Designing a minibinder for a transthyretin-like protein

The target was a transthyretin-like family protein from Trichinellida, possibly a single domain of it: MLRLSFLFFLSTISAALAAQQCLTVLGQVKCGSRVADKPVFIKLLDEDSGGPDDWMDEGYASKTGYFYLHGCASDPFGMTIDPMLRIYHMCKGVGYRRTIHIPKAVVKSGIYKFNATIDLSSDDKTDEKHKYQVTQCSKLETSTAKPK

The starting design was a 90-residue minibinder: MVEEEVGKFKLLYEIFDPEHSEEIVEIMKRLAEKYGPEREEVRKLFIEFKDEVRKLIPRAAFMLGYEDGPWYIEVYRDGESVVAFILEPL

The site lay mainly on target strands. The binder's second helix met target W55, D57, E58, Y68 and H70, while its third strand paired backbone to backbone with target Y60. Structures and changes in binding all came from computation, not measurement. Substitutions always refer to the binder, and each candidate was made from and compared with the best so far, called the working design.

Candidate 1. Here is what I47T, Y66W, E67H and Y72Q did to the binder: they lowered its predicted affinity. Binder W66 newly reached target L26 and Y66, and binder H67 added a hydrogen bond to that tyrosine. Binder T47 still met target H70, but binder M63 lost target A61. These contacts did not explain the decline, and the starting design was kept.

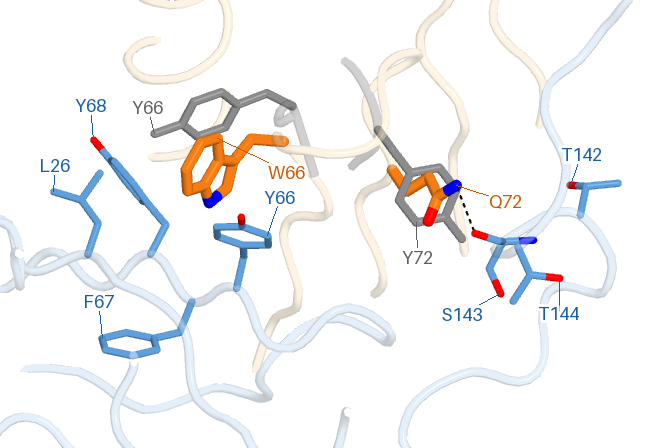
Y66W and Y72Q near target L26, Y66 and Y68, with old side chains gray, new ones orange and target residues blue. Dashes in these pictures mark polar contacts in a single prediction; the discussion ignores those that don't recur across predictions.

Candidate 2. The binder was altered by L12M, R43Y, F49L and Y76F, and its modelled grip tightened. It settled into a new position, where its strand residue F76 touched target Q136 and S138 as well as Y60. Binder G79 formed a backbone hydrogen bond with target C137, which binder E80 also met, although binder R59 left target W55. Binder Y43 lay against target Y68, as arginine had; positions 12 and 49 made no lasting contact. The wider interface plausibly helped, and this became the working design.

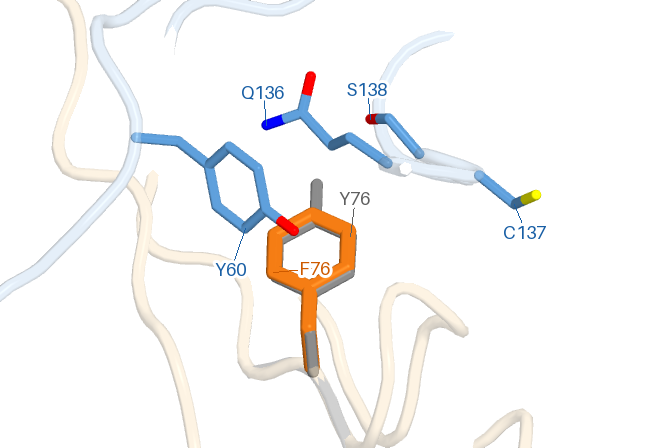
Y76F near target Y60 and Q136–S138, with the old binder overlaid on the new pose.

Candidate 3. E14L, M63D, E67M and Y72F were tried, and binding dropped sharply, per the model. No reliable complex emerged. Binder M63 had rested against target A61 and S62, and binder Y72 against target L140. A charge at position 63, which is costly to strip of water, may have suited the paired strands poorly.

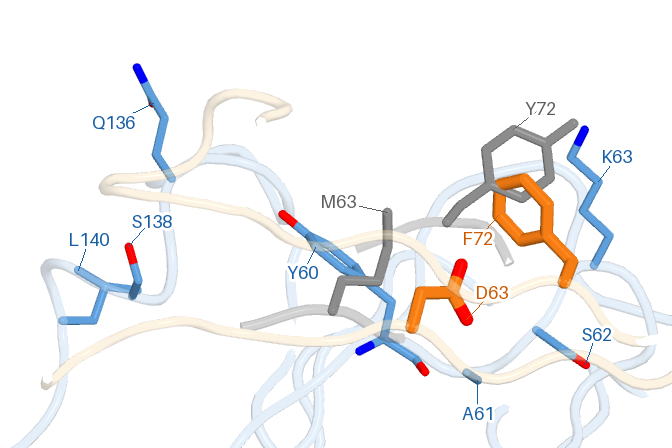
M63D and Y72F near target Y60–K63 and L140.

Candidate 4. When Y43W, L64V and E80I were introduced, predicted binding held about steady. Binder W43 kept target Y68 and reached L26, suggesting room for a larger ring. Binder V64 only grazed the target, like the leucine before it, and binder I80 had less contact with target C137 than glutamate had. The substitutions were not kept.

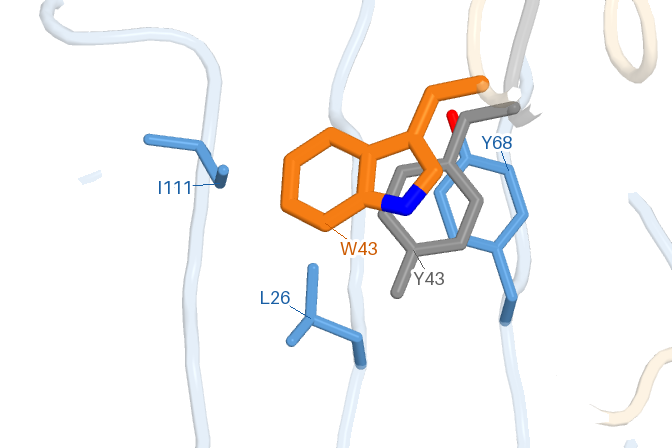
Y43W near target L26, Y68 and I111.

Candidate 5. Following F16Y, D51E and A61P, the complex showed improved computed binding. In the loop before the binder's third strand, A61 had touched only target Y60; proline also reached F41 and E58. Its rigid, nonpolar ring may have suited these aromatic neighbours while steadying the loop, though it was not tested alone. Binder R59 regained target W55, binder Y16 kept target K139, and position 51 stayed out of contact. This became the working design.

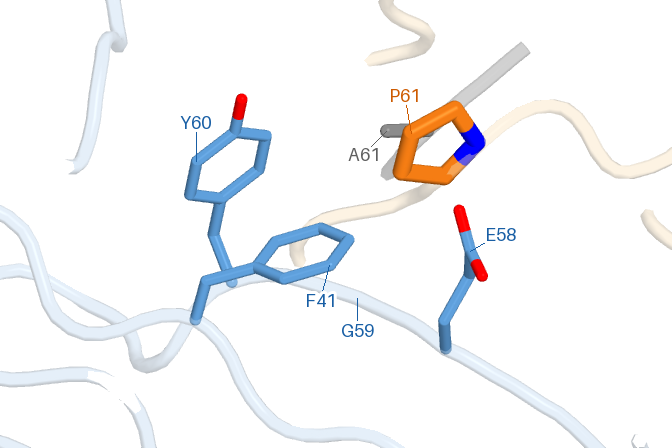
A61P near target F41 and E58–Y60.

Candidate 6. Engineered into the working design, F46W, E74R and F85K loosened predicted binding. Binder E74 had hydrogen-bonded to target S138 and the K139 backbone and leaned on L140; arginine bonded to target S143 instead. Binder W46 kept target Y68, while K85 gave up a faint contact with target L140. The binder moved, gaining some contacts but losing others, including its R54 bond to the target E58 backbone. That rearrangement may have been the cost.

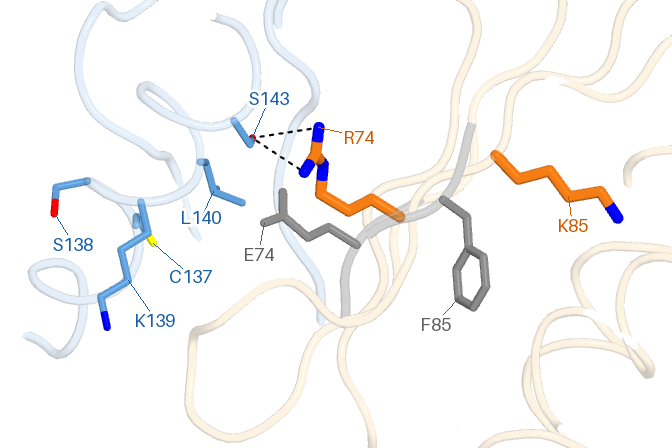
E74R and F85K near target C137–L140 and S143.

Candidate 7. The effect of R59P, G79P and F85Y was a far lower predicted affinity, with no trustworthy placement of the binder. Binder R59 had lain against target W55, and binder G79 had bonded to the target C137 backbone. Proline lacks an amide hydrogen and cannot adopt many glycine conformations, so it may have disrupted the loop at 79.

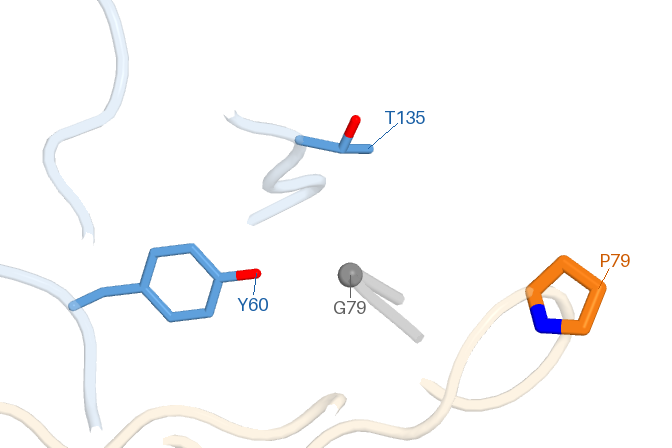
G79P near target Y60 and T135, with the variant overlaid on the earlier pose.

Candidate 8. The binder received Y43L, R59Y and E74K, and its modelled grip loosened. Binder Y43 had been donating or accepting a hydrogen bond at target Y66; leucine could not, and kept only Y68. Binder Y59 still met target W55, but K74 held no contact. As the binder moved, its P61 left target Y60, and its A84 and I86 left target L140. Losses across both patches probably contributed.

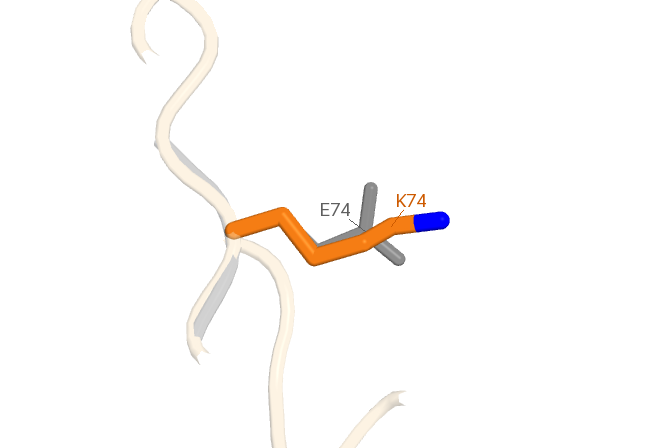
E74K, with the old binder overlaid on the new pose and no target residue close enough to draw.

Candidate 9. With R54Y, R59M, Y66R and F76I, binding fell steeply, per the model, and the docking was too uncertain to interpret. Binder R54 had lain against target W55, formed a salt bridge with D57 and bonded to the E58 backbone. Tyrosine could not supply that charge, a plausible cause, although binder F76 also lost the ring that had spanned target Y60, Q136 and S138.

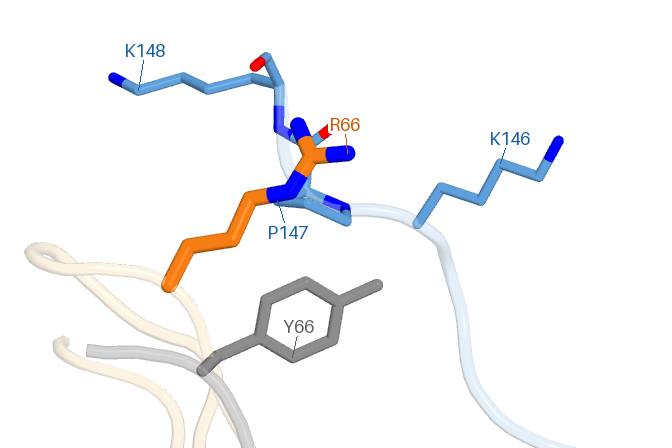
Y66R near target K146–K148, with the variant overlaid on the earlier pose.

Candidate 10. When Y43R, K50E, P61D and F76Y were introduced, predicted binding declined greatly, leaving no dependable complex. Positions 43 and 76 reverted to their starting residues. Binder K50 had paired with target D57, and binder P61 had touched target E58, so both new acids risked repulsion from this acidic strand.

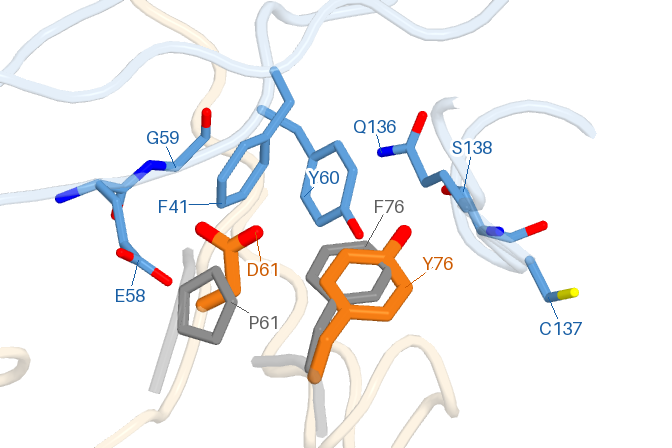
F76Y and P61D near target F41, E58–Y60 and Q136–S138, with the variant overlaid on the earlier pose.

Candidate 11. Following F62V, M63Y, E74V and I86A, the complex showed severely impaired computed binding. Binder Y63 gained hydrogen bonds to target E141 and the target K63 backbone, but position 62 lost its backbone bond to target Y60. Binder V74 only brushed target C137, and A86 scarcely reached target L140. Binder P61 and L64 also lost target Y60 and Y68, respectively. The new bonds apparently could not offset weaker strand pairing and packing.

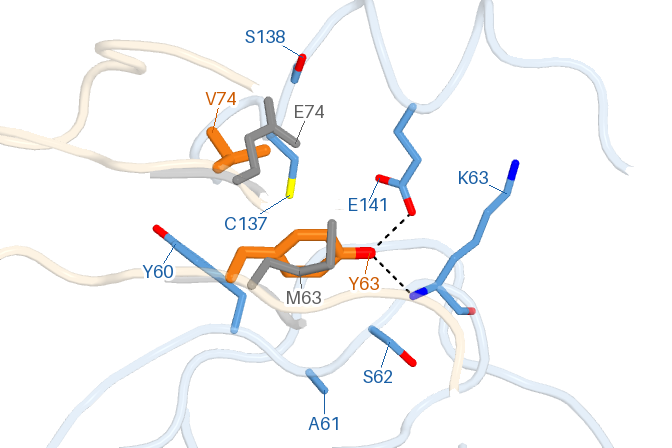
M63Y and E74V near target Y60–K63, C137, S138 and E141.

Candidate 12. Built into the working design, L64E, F76M and A84I greatly loosened predicted binding. Binder L64 had nestled against target Y66 and Y68, whereas glutamate only skimmed the surface. Binder M76 lost target S138, and the binder shifted so that neither its I84 nor its I86 met target L140. Binder K50 gained a bond to the target Y68 backbone, but the loss of nonpolar contact probably mattered more.

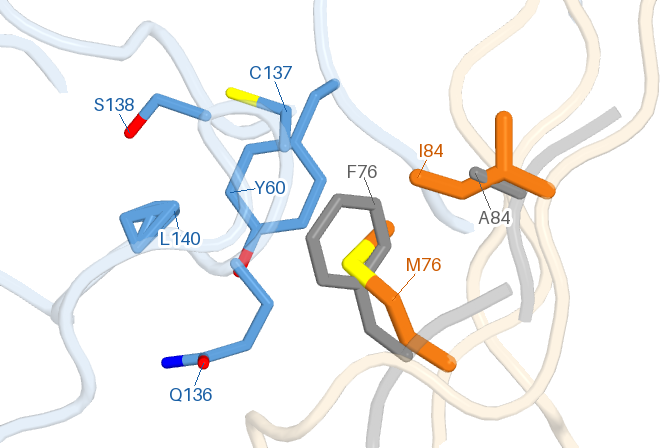
F76M and A84I near target Y60, Q136–S138 and L140.

Candidate 13. Together, E67R, E74T, F85M and I86V lowered predicted affinity. Binder R67 still touched target Y66 but brought a positive charge near target K113. Binder positions 74, 85 and 86 all lost hold of the region around target L140, though binder Y72 reached target P147. Repulsion and lost contact could both have contributed.

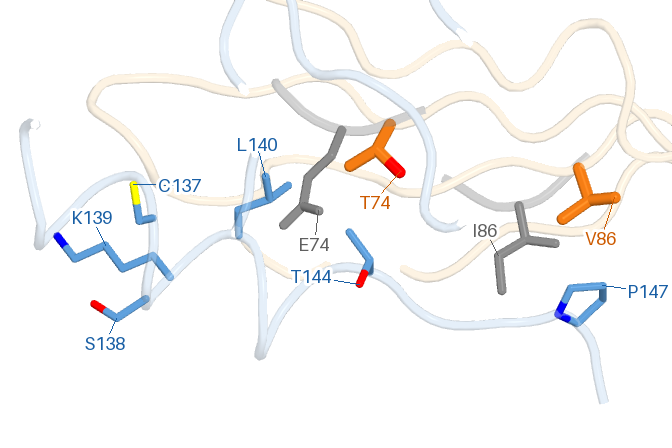
E74T and I86V near target C137–L140, T144 and P147.

Candidate 14. The binder was changed by E67M, P70G, E74Y and E80L, and its modelled grip stayed about the same. Binder M67 traded target Y66 for T144, and binder L80 traded target C137 for Q136. Binder Y74 lacked the glutamate's hydrogen bonds, and binder I86 left target L140. Those contacts were therefore not indispensable, so their loss alone might not explain earlier declines. The working design was retained.

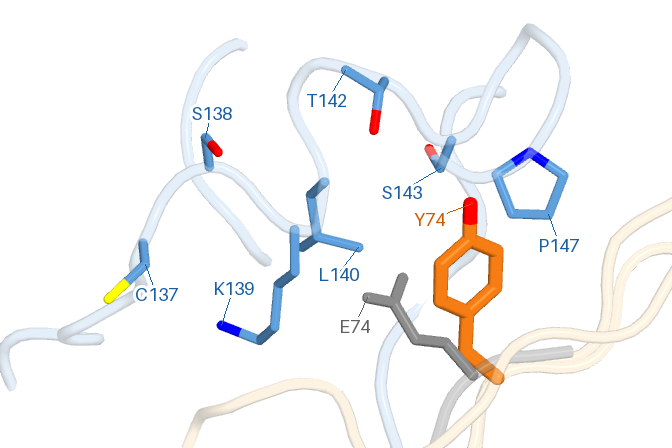
E74Y near target C137–L140, S143 and P147.

Candidate 15. Y16Q, R59K, Y72V and F85N were tried, and binding dropped, per the model. Each kept its partner: binder Q16 met target K139, binder K59 met target W55, and binder V72 and, faintly, N85 met target L140. Binder P61 lost target E58, but otherwise the contacts offered little explanation.

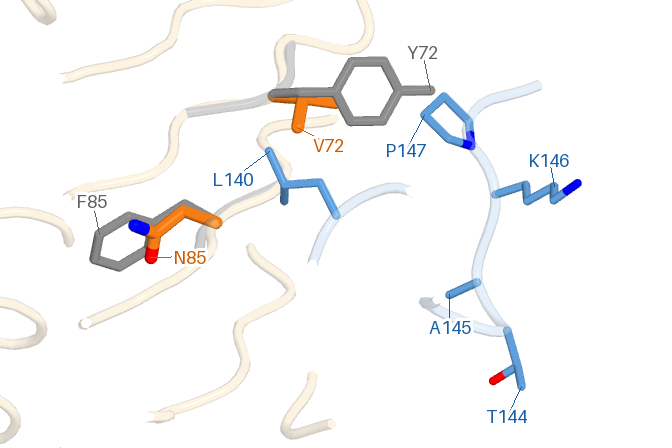
Y72V and F85N near target L140 and T144–P147.

Candidate 16. When Y43V, I47L, P61W and F85M were introduced, predicted binding declined drastically, and no credible arrangement was found. Binder Y43 and I47 had covered target Y66, Y68 and H70. Valine removed the ring and hydroxyl at 43, while tryptophan may have been too bulky for proline's place beside target F41 and Y60.

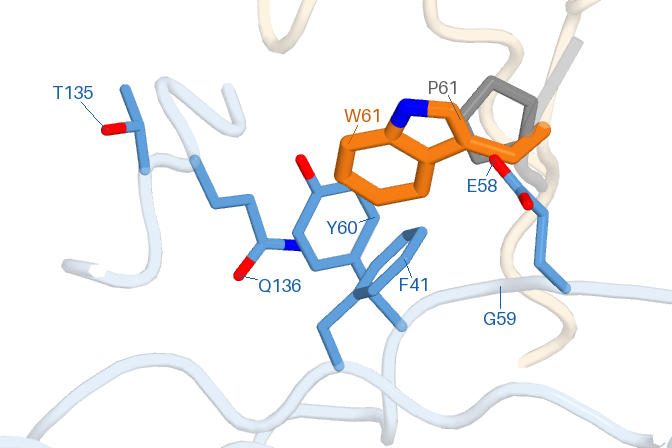
P61W near target F41, E58–Y60 and Q136, with the variant overlaid on the earlier pose.

Candidate 5 was the best overall, with a confidently modelled interface and far better predicted binding than the start. It carried L12M, F16Y, R43Y, F49L, D51E, A61P and Y76F: MVEEEVGKFKLMYEIYDPEHSEEIVEIMKRLAEKYGPEREEVYKLFIELKEEVRKLIPRAPFMLGYEDGPWYIEVFRDGESVVAFILEPL

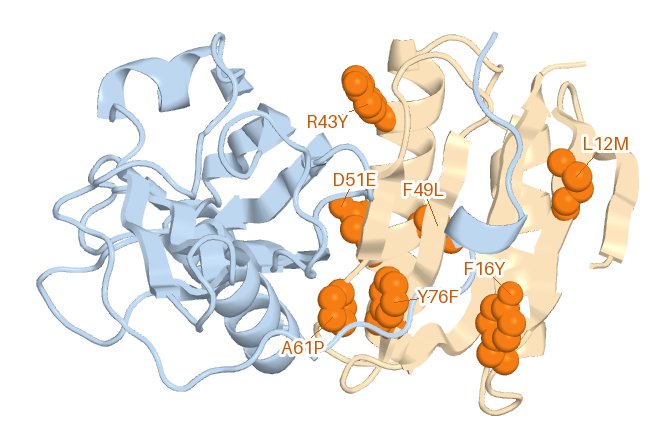
The final complex, with the target pale blue, the binder pale orange and side chains differing from the start as orange spheres.

Because substitutions came in groups, preferences at single positions remained inferences. The predictions favored positive binder residues, K50 and R54, opposite target D57, and an aromatic at binder 43 with nonpolar F46, I47 and L64 around target Y68. They favored a compact proline at binder 61 beside target F41 and Y60, followed by backbone pairing between binder F62 and target Y60.

Toward the target's C-terminus, they favored binder F76 spanning target Y60, Q136 and S138, binder G79 bonding to target C137, and binder Y72, A84 and I86 around target L140. Glutamate suited binder 74, though tyrosine was tolerated in one combination. The predictions argued against combinations with acids at binder 50, 61, 63 or 64, positive charges at 67 or 74, proline at 79 or bulk at 61, and against trading strand pairing for extra side-chain hydrogen bonds.